Target: MarR family transcriptional regulator from Peptostreptococcus

Target sequence: MELREFSSLLHRVKNLENRLSKNFEKNTGFSLTRYEMMMFLKEHNSCLQVDIQSYLKIDQAAITRHLKILEKKGLVTRVRNAKNNREIFVSLTDAARKELANCQLSSEENNEFIRLTIARQDLEELEDVLDRIEEILDK

Starting minibinder: MTEEERLKAEDERLLALIREAGAEGGEQRERYDRFKAMVEERGLDNPENQAILDRLMREMEPTSSYSHGLHMRLLEVRRRYRAARR

Here is the predicted structure of the unmutated complex.
């Protein structure tokens, strides 16, 4: 693959991701990143901030910014280990659990936006391609 | 049992373990929060109570590390499942 062909592909992916993420936020009320953070916390109840960062594969400034937004909204709580300032435990609040439940209920009532527009077979093919790309990058 | 069926069963097993670890982590966090609130409300911030807070905080770390490891294993199982269903 030529460099120019590869760069054009990456540009398309970046633009598509941006458009899909904006649509996701419009339909759910959550940015994609914050939704993934909240779902990770729902599954784990309490976890280290660095583990959430590792899951999302984003930098330290980004994870801190997102968590501060959620904390200000009363959706997460953070407790810092006074003897190790890098150990921050993050937990989802009951309010956040209610908002996530309402978000899922609303999606079911209004048909999930992504299923209405993209065939399941196309999504499965995309997942297969993404898995192959990730396998190459993780070598 | 097929590879696909085996991987789906492992997914369910890992999810159950994650939920168990999460419940334990939640209980540990509640104990920490309650004790900290009591200390702050009653003005009992002394070395003995700080040592108890430190112990409660340290009890959460192994649970969190275990849960994180389970999640990483779950992601790998799901990757293999998608490959196997092809």
């Amino acid at each position: 693959m030529e460099l120019r062909e590869f760069s054009s592909l990456l540009h398309r992916v970046k633009n598509l991701e941006n458009r899909l993420s904006k649509n996701f936020e419009k339909n759910t009320g959550f940015s994609l990143t914050r939704y993934e953070m909240m779902m990770f916390l729902k599954e784990h109840n309490s976890c280290l901030q660095v583990d959430i960062q590792s899951y999302l594969k984003i930098d330290q400034a980004a994870i801190t910014r997102h968590l501060k937004i959620l904390e200000k909204k009363g959706l997460v709580t953070r407790v810092r280990n006074a003897k190790n300032n890098r150990e921050i435990f993050v937990s989802l609040t009951d309010a956040a659990r209610k908002e996530l439940a309402n978000c899922q209920l609303s999606s079911e009532e209004n048909n999930e936006f992504i299923r209405l527009t993209i065939a399941r077979q196309d999504l499965e093919e995309l997942e297969d391609v993404l898995d192959r790309i990730e396998e190459i990058l993780d070598k | 049992m097929t590879e696909e069926e085996r991987l789906k069963a492992e997914d369910e097993r890992l999810l159950a373990l994650i939920r168990e670890a999460g419940a334990e982590g939640g209980e540990q966090r509640e104990r920490y929060d309650r004790f900290k609130a009591m200390v702050e409300e009653r003005g009992l911030d002394n070395p003995e109570n700080q040592a108890i807070l430190d112990r409660l905080m340290r009890e959460m770390e192994p649970t969190s590390s275990y849960s994180h490891g389970l999640h990483m294993r779950l992601l790998e199982v799901r990757r293999r499942y998608r490959a196997a269903r092809r």

All structures here were modeled, so every effect on binding is a prediction rather than a measurement.

## Variant 1: R29I

Predicted affinity fell sharply with R29I, in the binder's first helix. R29 had hydrogen-bonded to target T77 and S91 and packed against V79. Isoleucine cannot form those bonds, which may explain why the variant could not be placed reliably. The starting design remained the parent sequence.

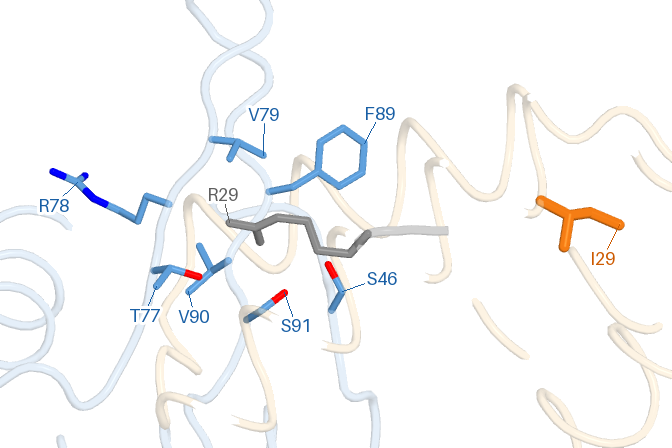
R29I on the earlier pose near target T77, V79 and S91, with the old side chain gray, the new one orange and target residues blue. Each close-up shows one of several predicted models, with close polar atoms joined by dashes; some don't hold up in repeat predictions, and the text doesn't count them.

## Variant 2: G25L/P62A/R82T

G25L/P62A/R82T raised predicted affinity and became the parent sequence. In the first helix, G25 had only grazed target S46, whereas leucine packed against S46, C47 and F89. In the second, neither residue at position 62 made lasting contact, and T82 rested against target D131, giving up arginine's salt bridge to it and packing on E127.

The pose also shifted. Binder R19 gained hydrogen bonds to target E43 and N45, and G22 moved its backbone bond from N45 to S46, while binder D54 and M57 stopped packing on K83 and V79, respectively. The added hydrophobic contact plausibly helped, but no substitution was isolated.

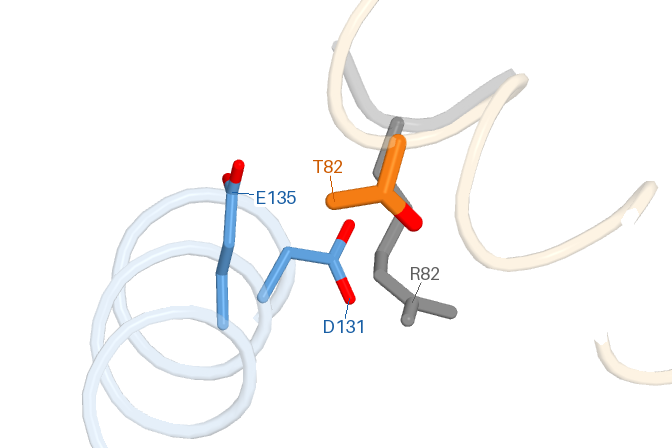
R82T near target D131 and E135, with the old binder laid onto the new pose.

## Variant 3: L25Y/M57Q/E61R

With L25Y/M57Q/E61R, predicted affinity dropped steeply, and no dependable pose emerged. Binder L25 and second-helix M57 had both packed on target F89, while E61 had hydrogen-bonded to N81. Arginine might have relieved E61's repulsion with target E87, but bulkier or more polar neighbors for F89 may have outweighed that. The set was dropped.

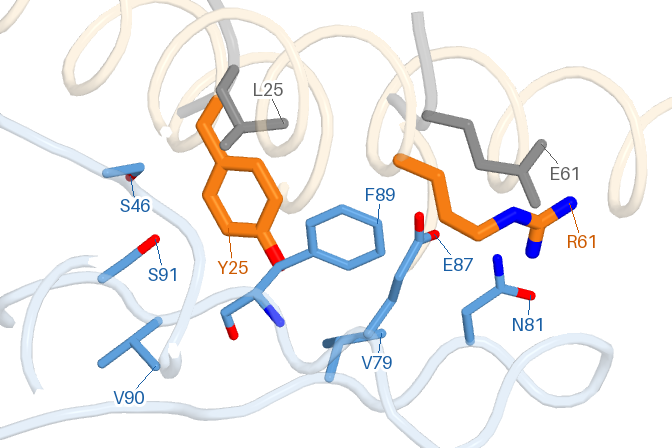
L25Y and E61R on the earlier pose, near target S46, N81, E87 and F89.

## Variant 4: M60Q

M60Q alone caused a large fall in predicted affinity and was discarded. The second-helix methionine had lain against target F89, and with glutamine the binding mode became uncertain. The two are similar in size, suggesting that this spot needs a nonpolar side chain.

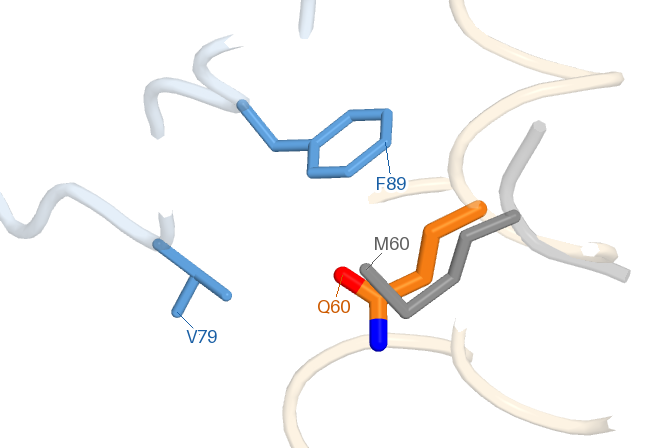
M60Q on the earlier pose, beside target V79 and F89.

## Variant 5: S64G

Predicted affinity rose with S64G, which was carried forward. Serine, in the second helix, had packed against target L48 and F89. Glycine hardly reached them, and binder R29 lost a hydrogen bond to the F89 backbone. These losses do not explain the gain, though removing the side chain may have eased a tight fit.

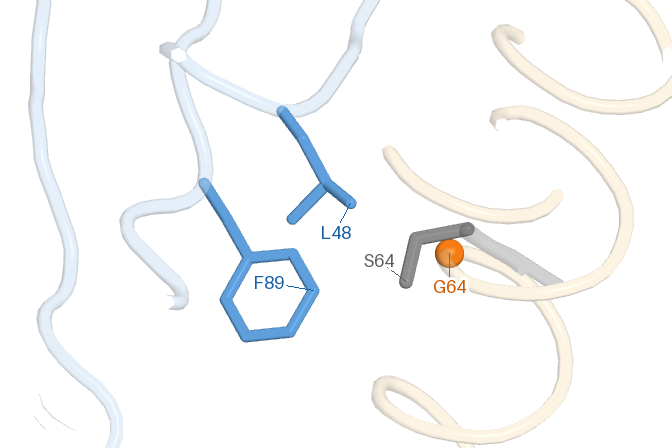
S64G beside target L48 and F89.

## Variant 6: A23R

A23R left predicted affinity essentially unchanged, and the parent sequence stayed. At this first-helix position, alanine and arginine alike only brushed target N45, so the added charge apparently found no partner.

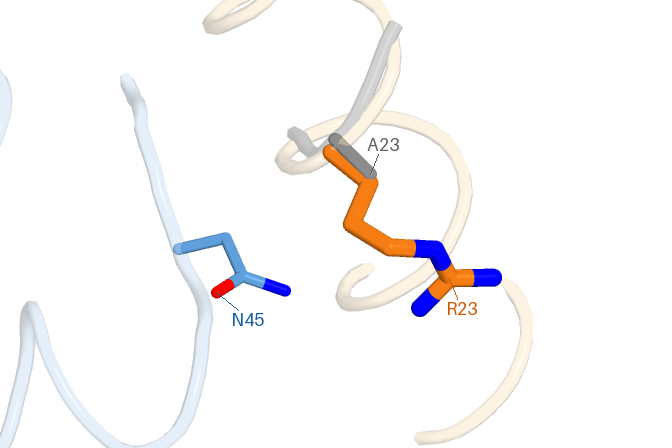
A23R beside target N45.

## Variant 7: L15Y/G64N

A steep fall in predicted affinity followed L15Y/G64N, which was not kept. First-helix L15 had packed on target H44, but tyrosine merely skimmed E43. N64 packed on target L48 and F89 and hydrogen-bonded to D51 and the L48 backbone, while binder E61 gained packing on E87 and F89. However, binder I18 lost H44 and R19 lost its bonds to E43 and N45. The new contacts seem to have come at the first helix's expense, and either substitution could be responsible.

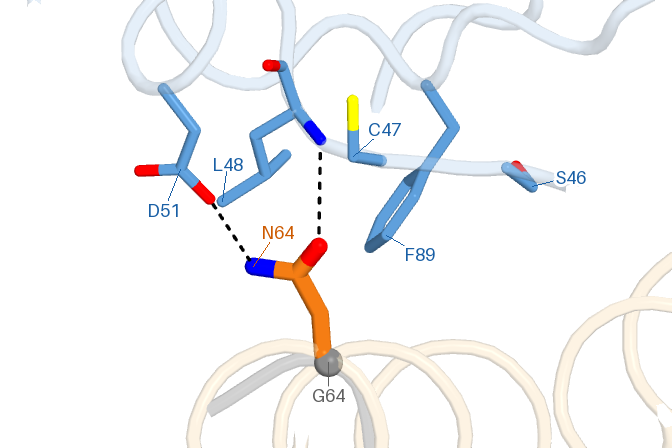
G64N near target L48, D51 and F89, with the old binder laid onto the new pose.

## Variant 8: R29I/D33L

R29I/D33L increased predicted affinity, giving a new parent sequence. I29 traded arginine's hydrogen bond to target T77 and contact with V79 for packing on F89. One helical turn along, L33 packed on V79, which aspartate had scarcely reached. Both thus presented nonpolar side chains to nonpolar strand residues. R29I had been very costly in the starting design, so its effect probably depends on L33, the intervening changes, or both.

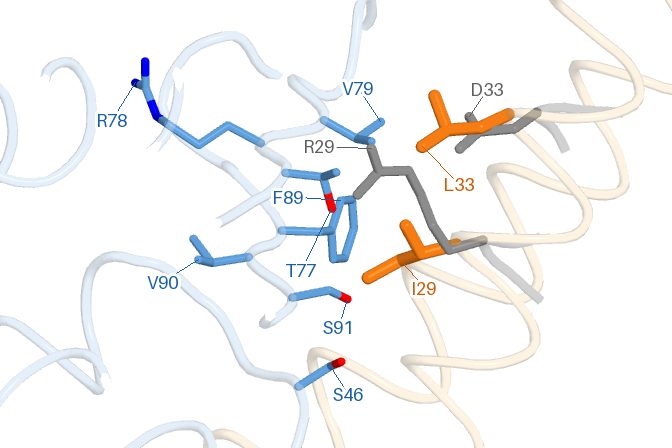
R29I and D33L near target T77, V79, F89 and S91.

## Variant 9: I29Y

Predicted affinity fell with I29Y, so isoleucine stayed. Tyrosine kept the packing on target F89, extended it to T77, V79 and S91, and hydrogen-bonded to T77 and the R78 backbone. Yet binder M60 lost its contact with V79. The ring may have disturbed neighboring packing that mattered more than its own additions.

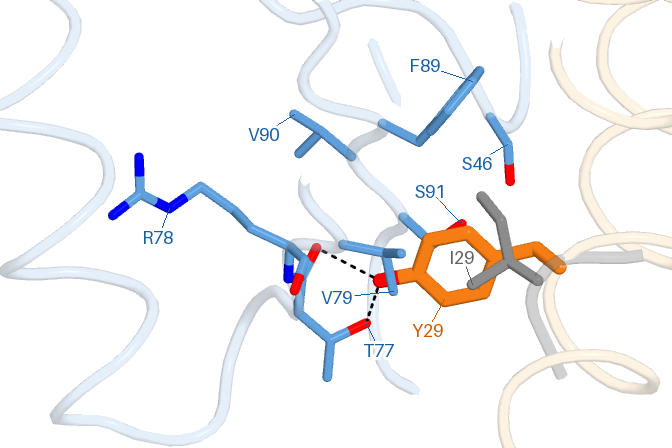
I29Y near target T77, R78, V79, F89 and S91.

## Variant 10: L25G/I29R/T82R

L25G/I29R/T82R, which restored three starting residues, sent predicted affinity far down and was rejected. It removed the L25 and I29 side chains from target F89 and replaced the threonine against D131, leaving no credible pose. Lost hydrophobic packing is a likely cause, although the individual effects cannot be separated.

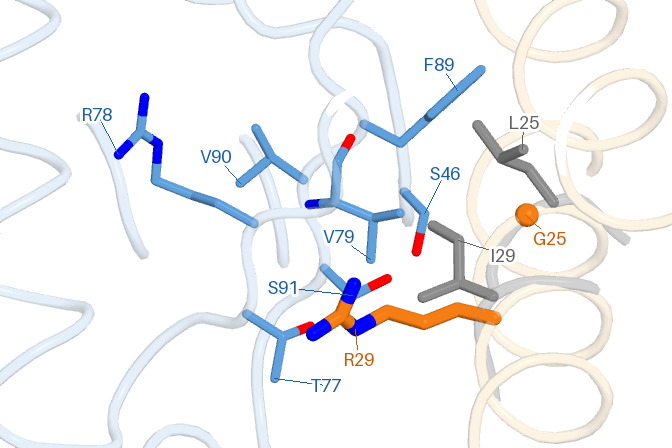
I29R and L25G on the earlier pose, near target S46, V79 and F89.

## Variant 11: E61T

Predicted affinity plunged with E61T, and glutamate was retained. In the second helix, E61 had packed against and hydrogen-bonded to target N81, despite sitting near the negative E87. Threonine removed that charge conflict, but the complex could no longer be modeled with confidence. It may be too short to reach N81, and it also favors helices less.

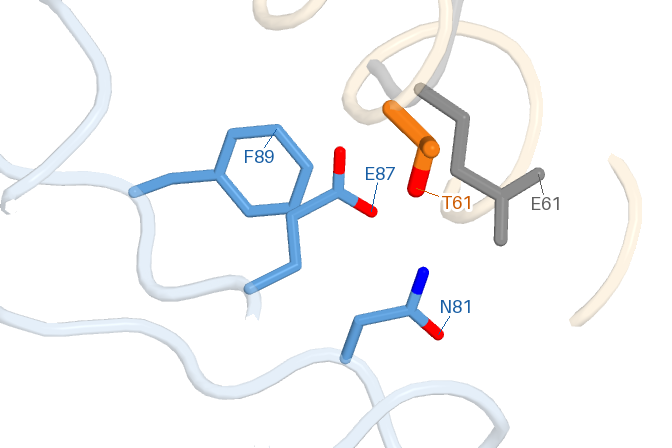
E61T on the earlier pose, near target N81, E87 and F89.

## Variant 12: R19N/H68Q/R86E

R19N/H68Q/R86E lowered predicted affinity, leaving the parent sequence in place. First-helix N19 kept the backbone bond to target N45 but lost arginine's bond to the E43 backbone. Second-helix Q68 still packed on target L48 and D51 and added V50, but lacked histidine's hydrogen bond to D51. At the binder's C-terminus, E86 swapped a salt bridge with target E135 for one with K139, and now faced E135 with a like charge. Any of these could have contributed.

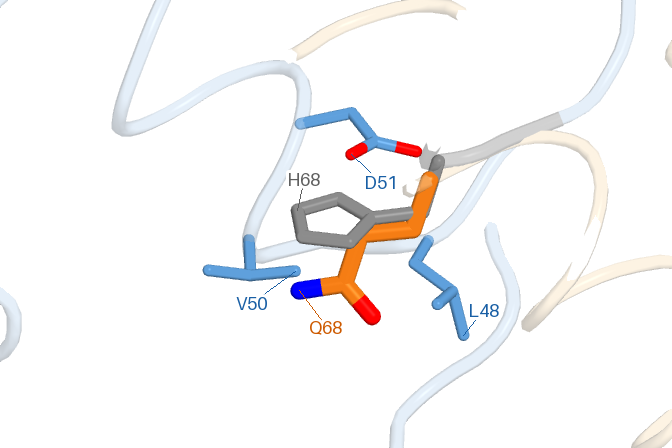
H68Q near target L48, V50 and D51.

## Variant 13: A23F/I29F/D54T

Under A23F/I29F/D54T, predicted affinity fell heavily and the pose was unresolved, so nothing was carried forward. Binder A23 and second-helix D54 had been only marginally in touch with target N45 and K83, respectively, whereas I29 had packed on F89. The tyrosine result makes a ring at position 29 the natural suspect, though it was not isolated here.

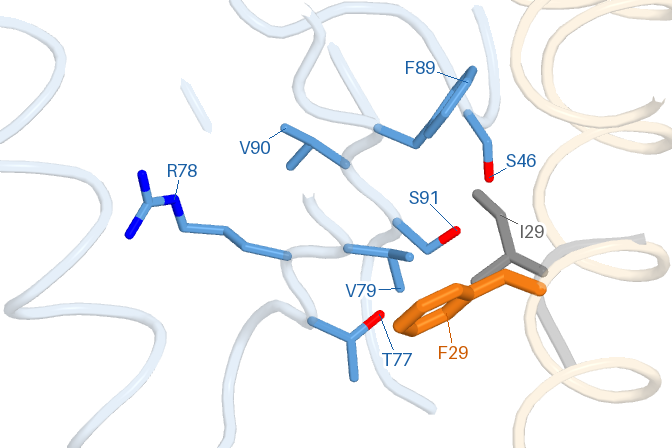
I29F on the earlier pose, near target T77, V79 and F89.

## Variant 14: H71F/R79Q

H71F/R79Q brought a large drop in predicted affinity and was set aside. Both positions lie in the second helix, where H71 had nestled against target F40, H44 and D51, and R79 had made no persistent contact. No reliable pose was found. Phenylalanine may suit that partly polar site poorly, but an indirect effect of R79Q remains possible.

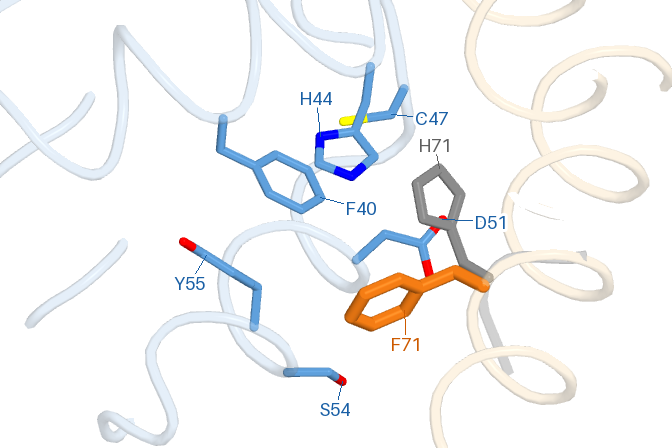
H71F on the earlier pose, near target F40, H44 and D51.

## Variant 15: L15T/G64F

Predicted affinity was far lower with L15T/G64F, and the parent sequence was retained. T15 gave up leucine's slight contact with target H44. F64 packed on target C47, L48 and F89, but binder L25 lost F89 and M60 lost V79. Although binder E61 no longer sat near E87's like charge, the ring may have crowded out valuable packing.

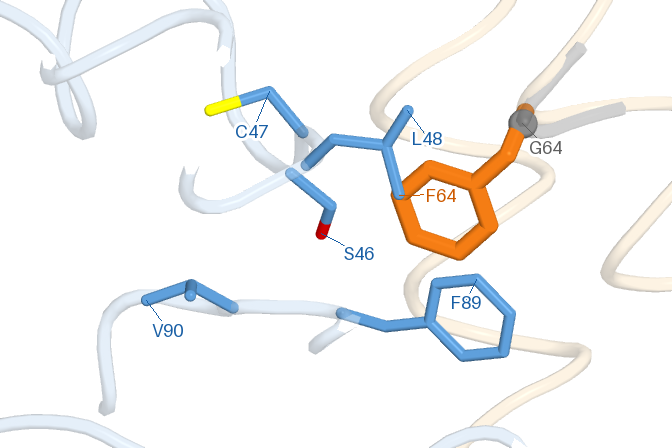
G64F near target C47, L48 and F89.

## Variant 16: L25M/G64Y

L25M/G64Y cut predicted affinity sharply and was not adopted. M25 preserved leucine's contacts with target S46, C47 and F89. Y64 packed on L48 and F89 and hydrogen-bonded to D51, but binder M60 lost V79, H68 lost L48, and G22's bond to S46 rearranged. Crowding at position 64 again seems likely, although every enlargement there came with a second substitution.

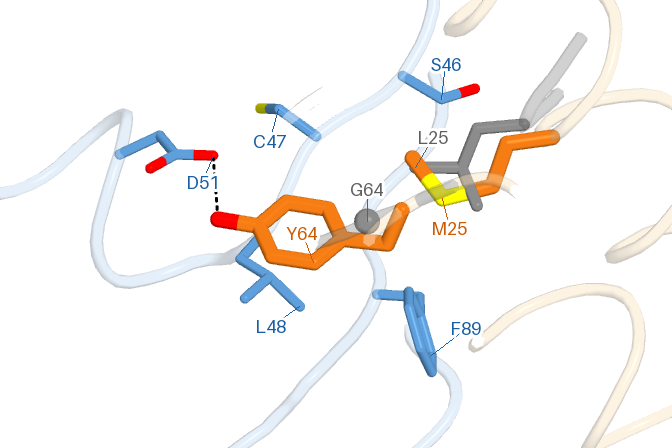
L25M and G64Y near target S46, L48, D51 and F89.

## Final design and target preferences

The best design was variant 8, carrying G25L/R29I/D33L/P62A/S64G/R82T relative to the start. Its predicted affinity was far higher than the starting design's, and its interface was modeled with confidence.

Final sequence: MTEEERLKAEDERLLALIREAGAELGEQIERYLRFKAMVEERGLDNPENQAILDRLMREMEATGSYSHGLHMRLLEVRRRYTAARR

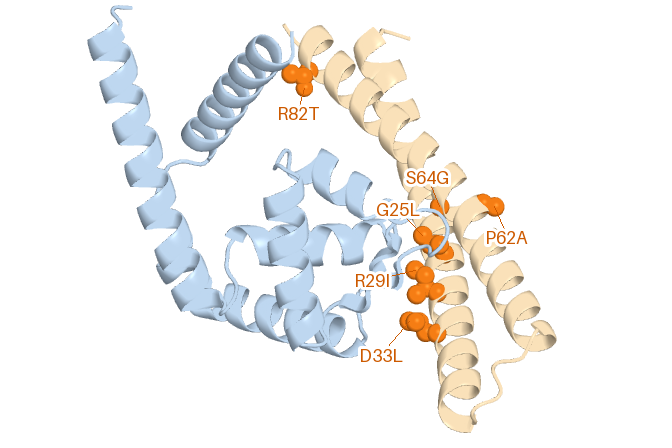
The final complex, with the target pale blue, the binder pale orange and side chains that differ from the start as orange spheres.

The predictions favor a nonpolar cluster over target V79 and F89, formed by binder L25, I29, Y32, L33, M57 and M60. Aliphatic side chains and methionine suited it, whereas glutamine at 60 and rings at 29 fared poorly. Beside target L48, position 64 did best as glycine.

Around that cluster, the models favor keeping polar partners: binder R19 and the G22 backbone for target E43, N45 and S46, E61 for N81, and H68 and H71 for the area around F40, H44 and D51. Binder R85 and R86 supplied positive charge for target D128, D131 and E135. Of these residues, only E61 was tested alone. The changes to avoid are shortening E61 to relieve its charge conflict and adding bulk that gains contacts while displacing the packing on V79 and F89.